Biochemist: How do you get a small helical protein to hold a long, largely greasy helical surface with charged residues along its edges? That is the problem posed by MobC, a plasmid mobilization relaxosome protein from Oscillospiraceae.

The target sequence is: MAKRNIEKHIRFSEKEDDILRRKAEKLNISVCEYIRRMAVNGNILKYDLLSLHDNLISFRMVGTELNAIAKEINTYRTISTKNINALNTQLDLLESYTETFRIPTPEIVGEDESP

The starting binder, 72 residues long, is: DKELKILIDKLLEEIEELLEAAKEFIRVAKDGDHGDKDTIKPILKDLFELLKILEALMKQIFKAIDDELKSQ

Predicted complex (target, then binder):
């Protein structure tokens, strides 16, 4: 594990602190961890969008299940429990990938592009 | 970078709308007359339209990422 032995001192207004605390609480992490992820990964977010691939796959799988349901309605005028369960499964995956995406994946890559 | 953040924020908003619409669809399908066309089809149409919006947003995001990489 990389050692964290370098300190930075930053001042925030009361409004800024309130915003930081609320955002960190939503992600269930400390304020220090939130600041670290946003400041360090802010430039890395351009390259750490691999989780978006999971979201794209999930959209297509939801579409696949919706198409199956549409065919079932047109053919049999009903919706099977099997297809409802399949849709639910894909929706749960989509929600999970989306929650992972909202919490930036910590990726420490040697990005020192400050000119 | 600003364009990419705007696109990602919009993507997250549309995903929330898709999830809410899909949960409503499932609720109606479970409580209703198992595929009542007059009730369920408008919801299903909305879901397909949301999926089209999401696919278009994803294409825009991947293009924006590709453009950012070329400009570096």
């Amino acid at each position: 594990m990389a050692k964290r032995n370098i300190e930075k001192h930053i001042r925030f207004s009361e409004k800024e602190d309130d915003i930081l605390r609320r955002k960190a609480e939503k992600l269930n992490i400390s304020v220090c961890e939130y600041i670290r992820r946003m400041a360090v990964n802010g430039n890395i977010l351009k390259y750490d969008l691999l989780s978006l691939h999971d979201n794209l796959i999930s959209f297509r799988m939801v579409g696949t299940e919706l198409n199956a349901i549409a065919k079932e309605i047109n053919t049999y005028r009903t919706i099977s429990t099997k297809n409802i369960n399949a849709l639910n499964t894909q929706l749960d995956l989509l929600e999970s990938y989306t929650e992972t995406f909202r919490i930036p994946t910590p990726e420490i890559v040697g990005e020192d592009e400050s000119p | 970078d600003k364009e990419l953040k705007i696109l990602i924020d919009k993507l997250l908003e549309e995903i929330e709308e898709l999830l809410e619409a899909a949960k409503e669809f499932i609720r109606v399908a479970k409580d209703g007359d198992h595929g009542d066309k007059d009730t369920i089809k408008p919801i299903l149409k909305d879901l397909f339209e949301l999926l089209k919006i999401l696919e278009a947003l994803m294409k825009q995001i991947f293009k924006a990422i590709d453009d950012e990489l070329k400009s570096q």

Structural biologist: The binder lays two helices along that surface. Every structure and effect on binding here comes from computation, not experiment. Each candidate is compared with the incumbent, the best design so far, and the swaps are always in the binder.

Biochemist: In the first helix, Ile15 touches target Phe59, Leu94 and Thr98, and Leu19 touches target Leu91, Leu94 and Glu95. Would Ile15→Phe/Leu19→Tyr make a poorer binder?

Structural biologist: Yes, a poorer one, by prediction. Phe15 keeps the same partners, while Tyr19 hydrogen-bonds to target Glu95 but leaves both leucines. The aromatic pair may be too bulky here.

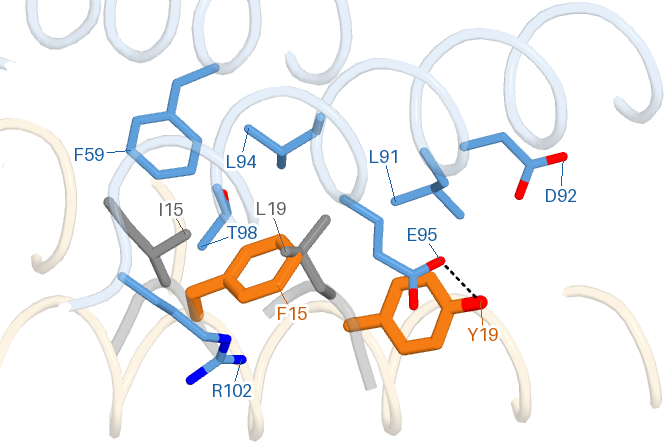
Ile15→Phe/Leu19→Tyr near target Phe59, Leu94 and Glu95, with old side chains gray, new ones orange and target residues blue. In every panel, a dashed line is a polar contact in that particular model; the discussion ignores those that don't recur across predictions.

Biochemist: Leu18, next to Leu19, only grazes target Leu94. What happens to binding with Leu18→Ala/Leu19→Ala?

Structural biologist: It likely drops sharply, and the model cannot place the binder reliably. Shortening both side chains probably removes too much nonpolar surface.

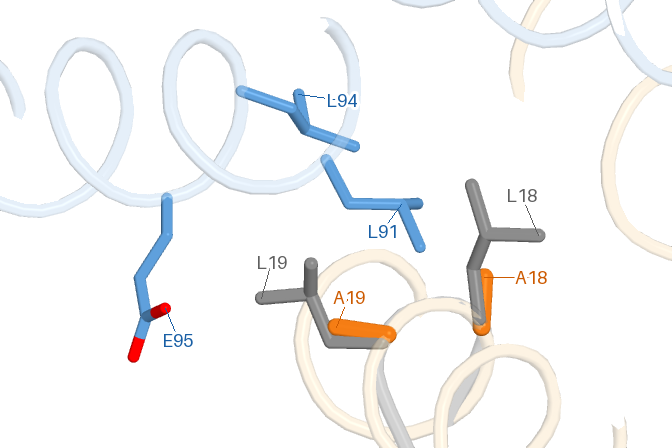
Leu18→Ala/Leu19→Ala superposed on the earlier design, near target Leu91, Leu94 and Glu95.

Biochemist: Glu16 has no consistent partner, and Leu19 still meets target Leu91, Leu94 and Glu95. What would you expect from Glu16→Lys/Leu19→Lys?

Structural biologist: Expect stronger binding, probably, so this becomes the incumbent. Lys19 gives up the leucines but forms a salt bridge with target Glu95, while Lys16 finds no lasting contact. Charge pairing plausibly helps, though neither swap is isolated.

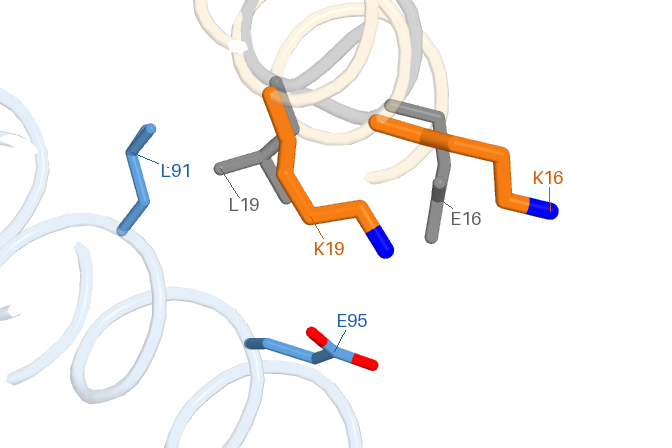
Glu16→Lys/Leu19→Lys, with the designs superposed, near target Leu91 and Glu95.

Biochemist: Glu55, in the second helix, lies against target Phe59 and salt-bridges to target Arg60. Terminal Gln72 touches target Leu45. Would Glu55→Tyr/Gln72→Glu weaken binding?

Structural biologist: Yes, greatly, the model predicts. Tyr55 keeps Phe59 but trades the salt bridge for a hydrogen bond to Arg60's backbone, and Glu72 lets go of Leu45. Either loss could matter.

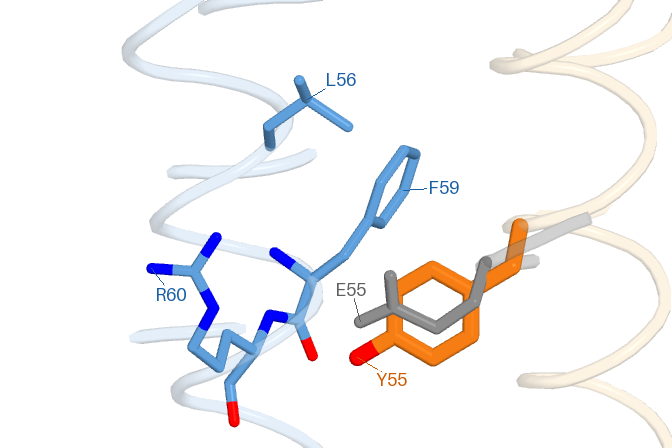
Glu55→Tyr near target Leu56, Phe59 and Arg60.

Biochemist: Lys16 has no regular partner, and Glu68 just brushes target Tyr47. How does Lys16→Gln/Glu68→Leu fare?

Structural biologist: Binding likely goes down. Gln16 remains unpartnered and Leu68 still only brushes the tyrosine, so the contacts don't explain it.

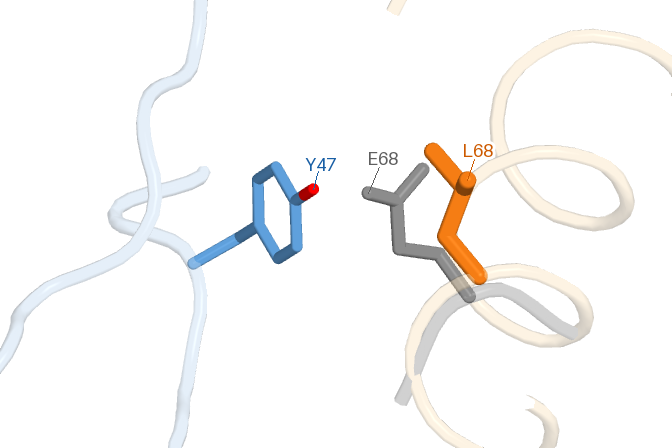
Glu68→Leu near target Tyr47.

Biochemist: Leu4 rests on target Tyr47 and, at the interface's other end, Leu44 on target Ala70. What should I expect from Leu4→Ala/Leu44→Gln?

Structural biologist: Expect much weaker binding. Ala4 hardly reaches Tyr47, Gln44 stays against Ala70, and the binder shifts, with Ile8 leaving target Ile103 and Pro104. The leucines may help hold the ends in register.

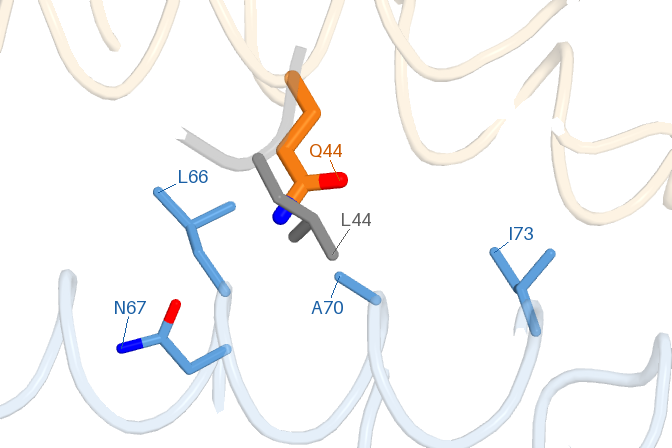
Leu44→Gln near target Leu66, Asn67, Ala70 and Ile73.

Biochemist: Leu54 contacts target Phe59, and Glu68 skims target Tyr47. Suppose Leu54→Ile/Glu68→Arg were present. A poorer binder?

Structural biologist: Yes, a poorer one in the prediction. Both keep their partners, but binder Glu55 loses its salt bridge, and binder Met58 and Ile61 leave target Leu52. Isoleucine's branching near the backbone might disturb this helix's fit.

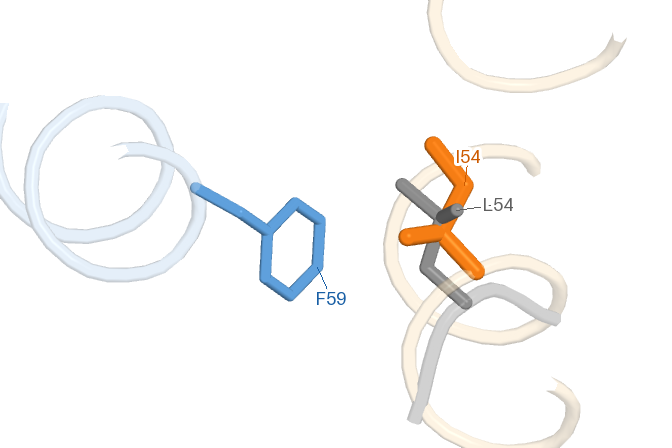
Leu54→Ile beside target Phe59.

Biochemist: Ile26 sits against target Ile84, Leu87 and Asn88, and Leu54 against target Phe59. What happens with Ile26→Phe/Leu54→Ala?

Structural biologist: Binding likely falls steeply. Both retain their partners, yet distant Ile8 slips off target Ile103 and Pro104. Adding bulk at one spot and removing it at another may tilt the binder.

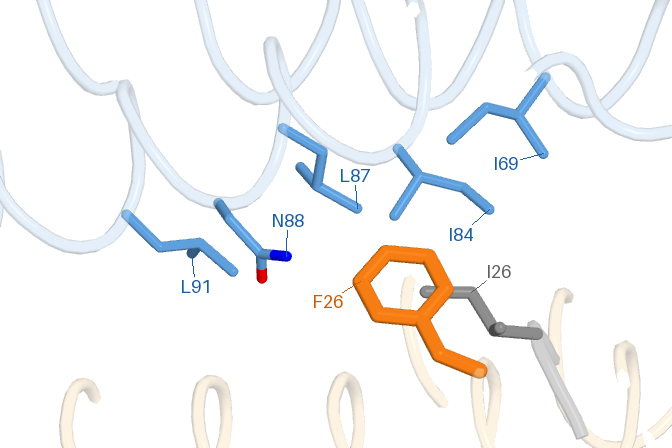
Ile26→Phe near target Ile84, Leu87 and Asn88.

Biochemist: Leu51 meets target Phe59 and Gly63, while Glu68 is at the fringe by target Tyr47. What would you expect of Leu51→Gln/Glu68→Leu?

Structural biologist: Far weaker binding, likely, with no trustworthy bound structure. Leu68 appeared earlier with a milder loss, so I suspect Gln51, which would put a polar amide in the greasy center.

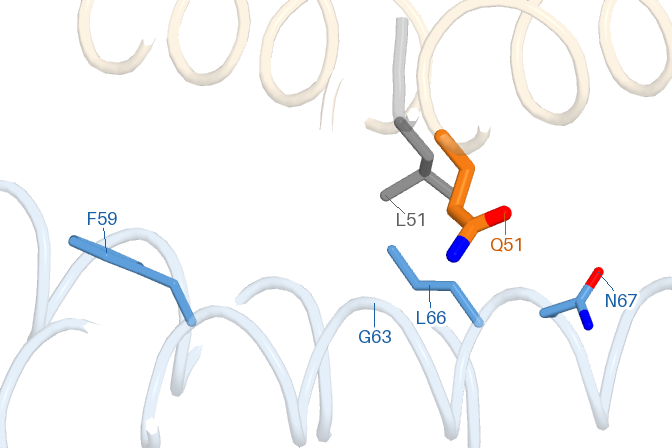
Leu51→Gln near target Phe59, Gly63 and Leu66.

Biochemist: Phe25 reaches target Ile69 and Leu87. Would Phe25→Ile/Glu68→Arg, again changing that light contact with target Tyr47, give a poorer binder?

Structural biologist: Yes, a poorer one, as modelled. Ile25 loses both partners and only grazes target Leu66, while Arg68 stays marginal. Isoleucine seems too short to replace the ring, though Arg68 may share the cost.

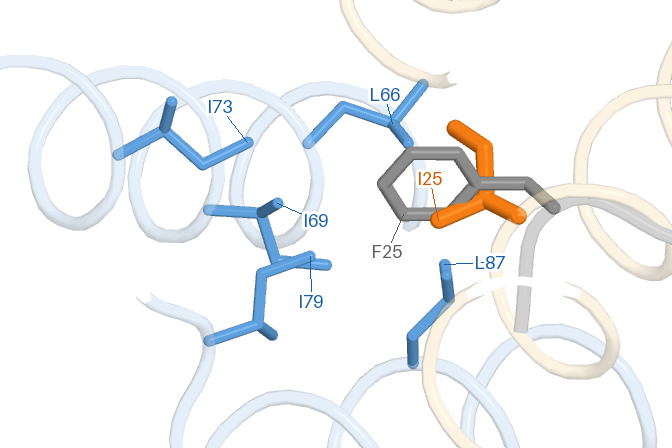
Phe25→Ile near target Leu66, Ile69 and Leu87.

Biochemist: Lys30 lightly touches target Ile84, and Leu47 leans on target Leu66. Where does binding go with Lys30→Tyr/Leu47→Val?

Structural biologist: Likely far down, and the binder's position becomes uncertain. Valine could fall short of Leu66, or tyrosine could crowd the edge; I cannot separate them.

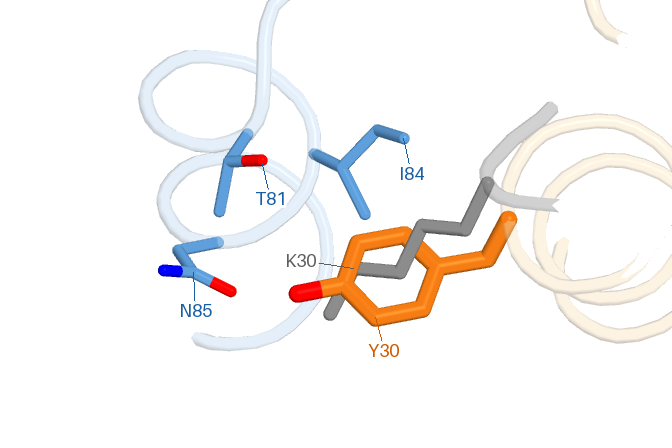
Lys30→Tyr near target Thr81, Ile84 and Asn85.

Biochemist: Ile8 nestles among target Phe101, Ile103 and Pro104, and Glu68 still brushes target Tyr47. What do you expect from Ile8→Lys/Glu68→Lys?

Structural biologist: Expect considerably weaker binding. Lys8 keeps Phe101 and Ile103 and hydrogen-bonds to Phe101's backbone, but loses Pro104. Binder Leu12 also leaves Phe101, and Lys68 remains peripheral. A charge probably suits this nonpolar loop poorly.

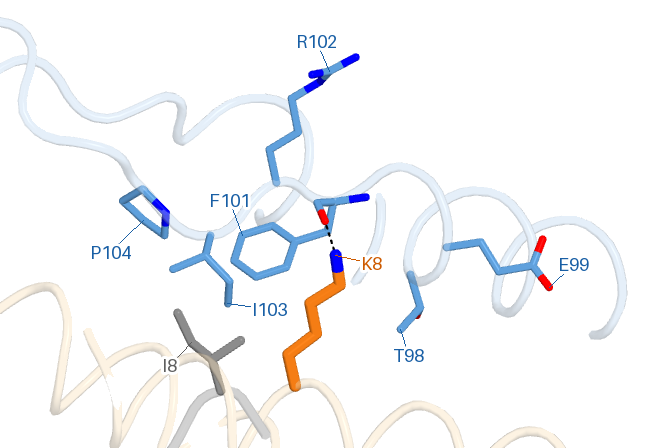
Ile8→Lys near target Phe101, Ile103 and Pro104.

Biochemist: Phe25 contacts target Ile69 and Leu87, and Glu55 target Phe59 and Arg60. Would Phe25→Tyr/Glu55→Asp bind less well?

Structural biologist: Yes, far less well by prediction, and no dependable arrangement emerges. Tyrosine's hydroxyl may be stranded among nonpolar groups, and aspartate has less reach than glutamate.

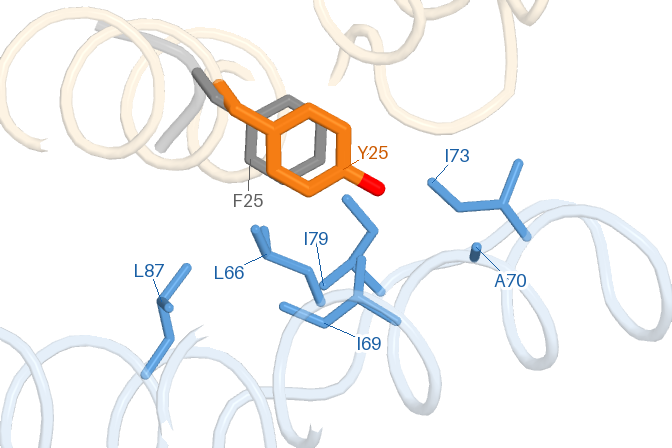
Phe25→Tyr superposed on the earlier design, near target Ile69, Ile73 and Leu87.

Biochemist: Leu18 skims target Phe59, Val62 and Leu94, and Glu55 has its Phe59 and Arg60 contacts. What happens with Leu18→Met/Glu55→Asp?

Structural biologist: Binding likely goes down. Met18 settles against target Val62. Asp55 keeps the salt bridge but loses Phe59, suggesting that glutamate's extra methylene is useful. This milder loss also hints that Tyr25 hurt the previous candidate.

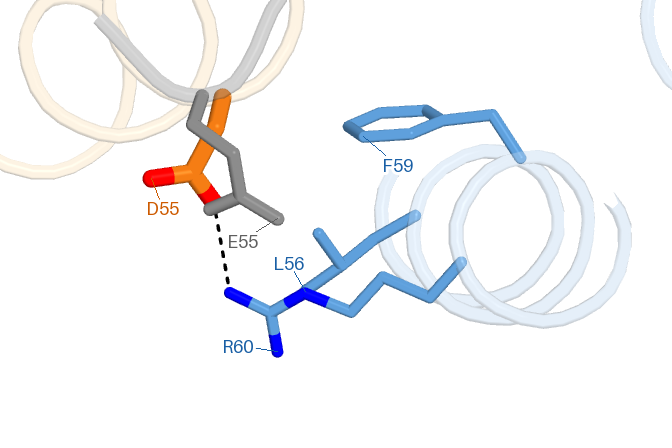
Glu55→Asp near target Leu56, Phe59 and Arg60.

Biochemist: Ile65 lies against target Tyr47. What would you expect from Glu55→Asp/Ile65→Gln, which also shortens the partner of target Phe59 and Arg60?

Structural biologist: Expect much weaker binding, with no reliable placement. Asp55 was compatible with a defined complex alongside Met18, so losing isoleucine's nonpolar contact probably adds to the damage.

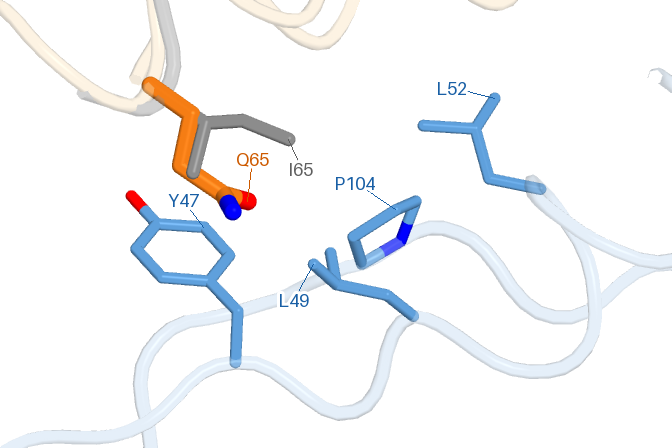
Ile65→Gln superposed on the earlier design, near target Tyr47, Leu49 and Leu52.

Biochemist: Lys19 salt-bridges to target Glu95, and His34, in the loop between the helices, touches target Thr78. Would Lys19→Ile/His34→Gly make a poorer binder?

Structural biologist: No, a better one, the model predicts, and it becomes the incumbent. Ile19 contacts target Leu94 and Glu95, while binder Lys23 pairs with that glutamate. Gly34 only grazes target Ile79. Renewed nonpolar contact or an easier turn could explain the gain; evidently a salt bridge from position 19 is dispensable.

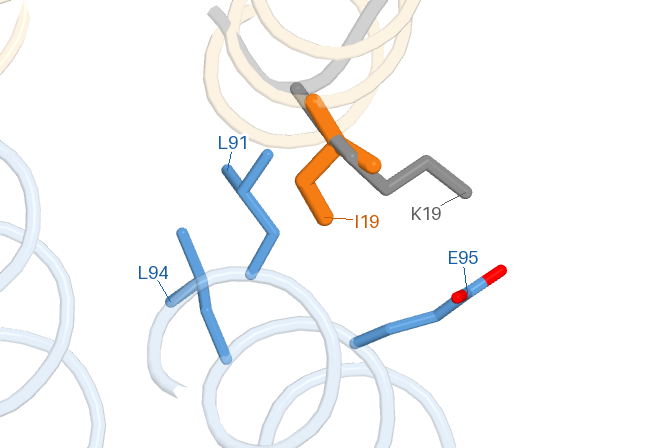
Lys19→Ile near target Leu91, Leu94 and Glu95.

Biochemist: Which design is best overall?

Structural biologist: That last one, carrying Glu16→Lys/Leu19→Ile/His34→Gly relative to the start. Its predicted binding is far better than the starting design's, and its interface is modelled with confidence.

Its sequence is: DKELKILIDKLLEEIKELIEAAKEFIRVAKDGDGGDKDTIKPILKDLFELLKILEALMKQIFKAIDDELKSQ

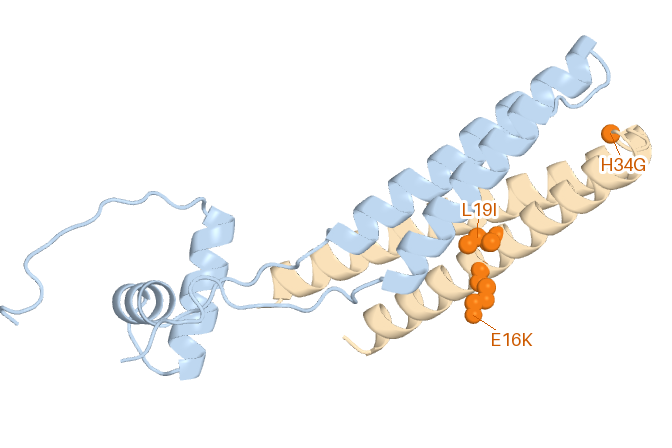
The final complex, with the target pale blue, the binder pale orange and side chains that differ from the start as orange spheres.

Biochemist: So what does this target want from a binder?

Structural biologist: The predictions favor a long, closely fitted nonpolar stripe, though paired swaps make individual assignments tentative. In the binder's first helix, that means Ile8 against the target's Phe101 loop, medium aliphatic residues at 15 and 19 near target Leu94, and Phe25 and Ile26 at target Leu87. In the second, it means leucines at 44, 47, 51 and 54 along the target helix from Ala70 to Phe59, then Met58 and Phe62 at target Leu52, and Ile65 at target Tyr47.

At the edges, they favor Glu55, long enough to meet both target Phe59 and Arg60, and a lysine such as Lys23 beside target Glu95. Lys16 and Gly34 accompany the predicted gains with little direct contact, and no candidate replacing Glu68 comes out ahead. The predictions argue against polar groups within the stripe, shortening its side chains, and swapping its aliphatic residues for bulky rings.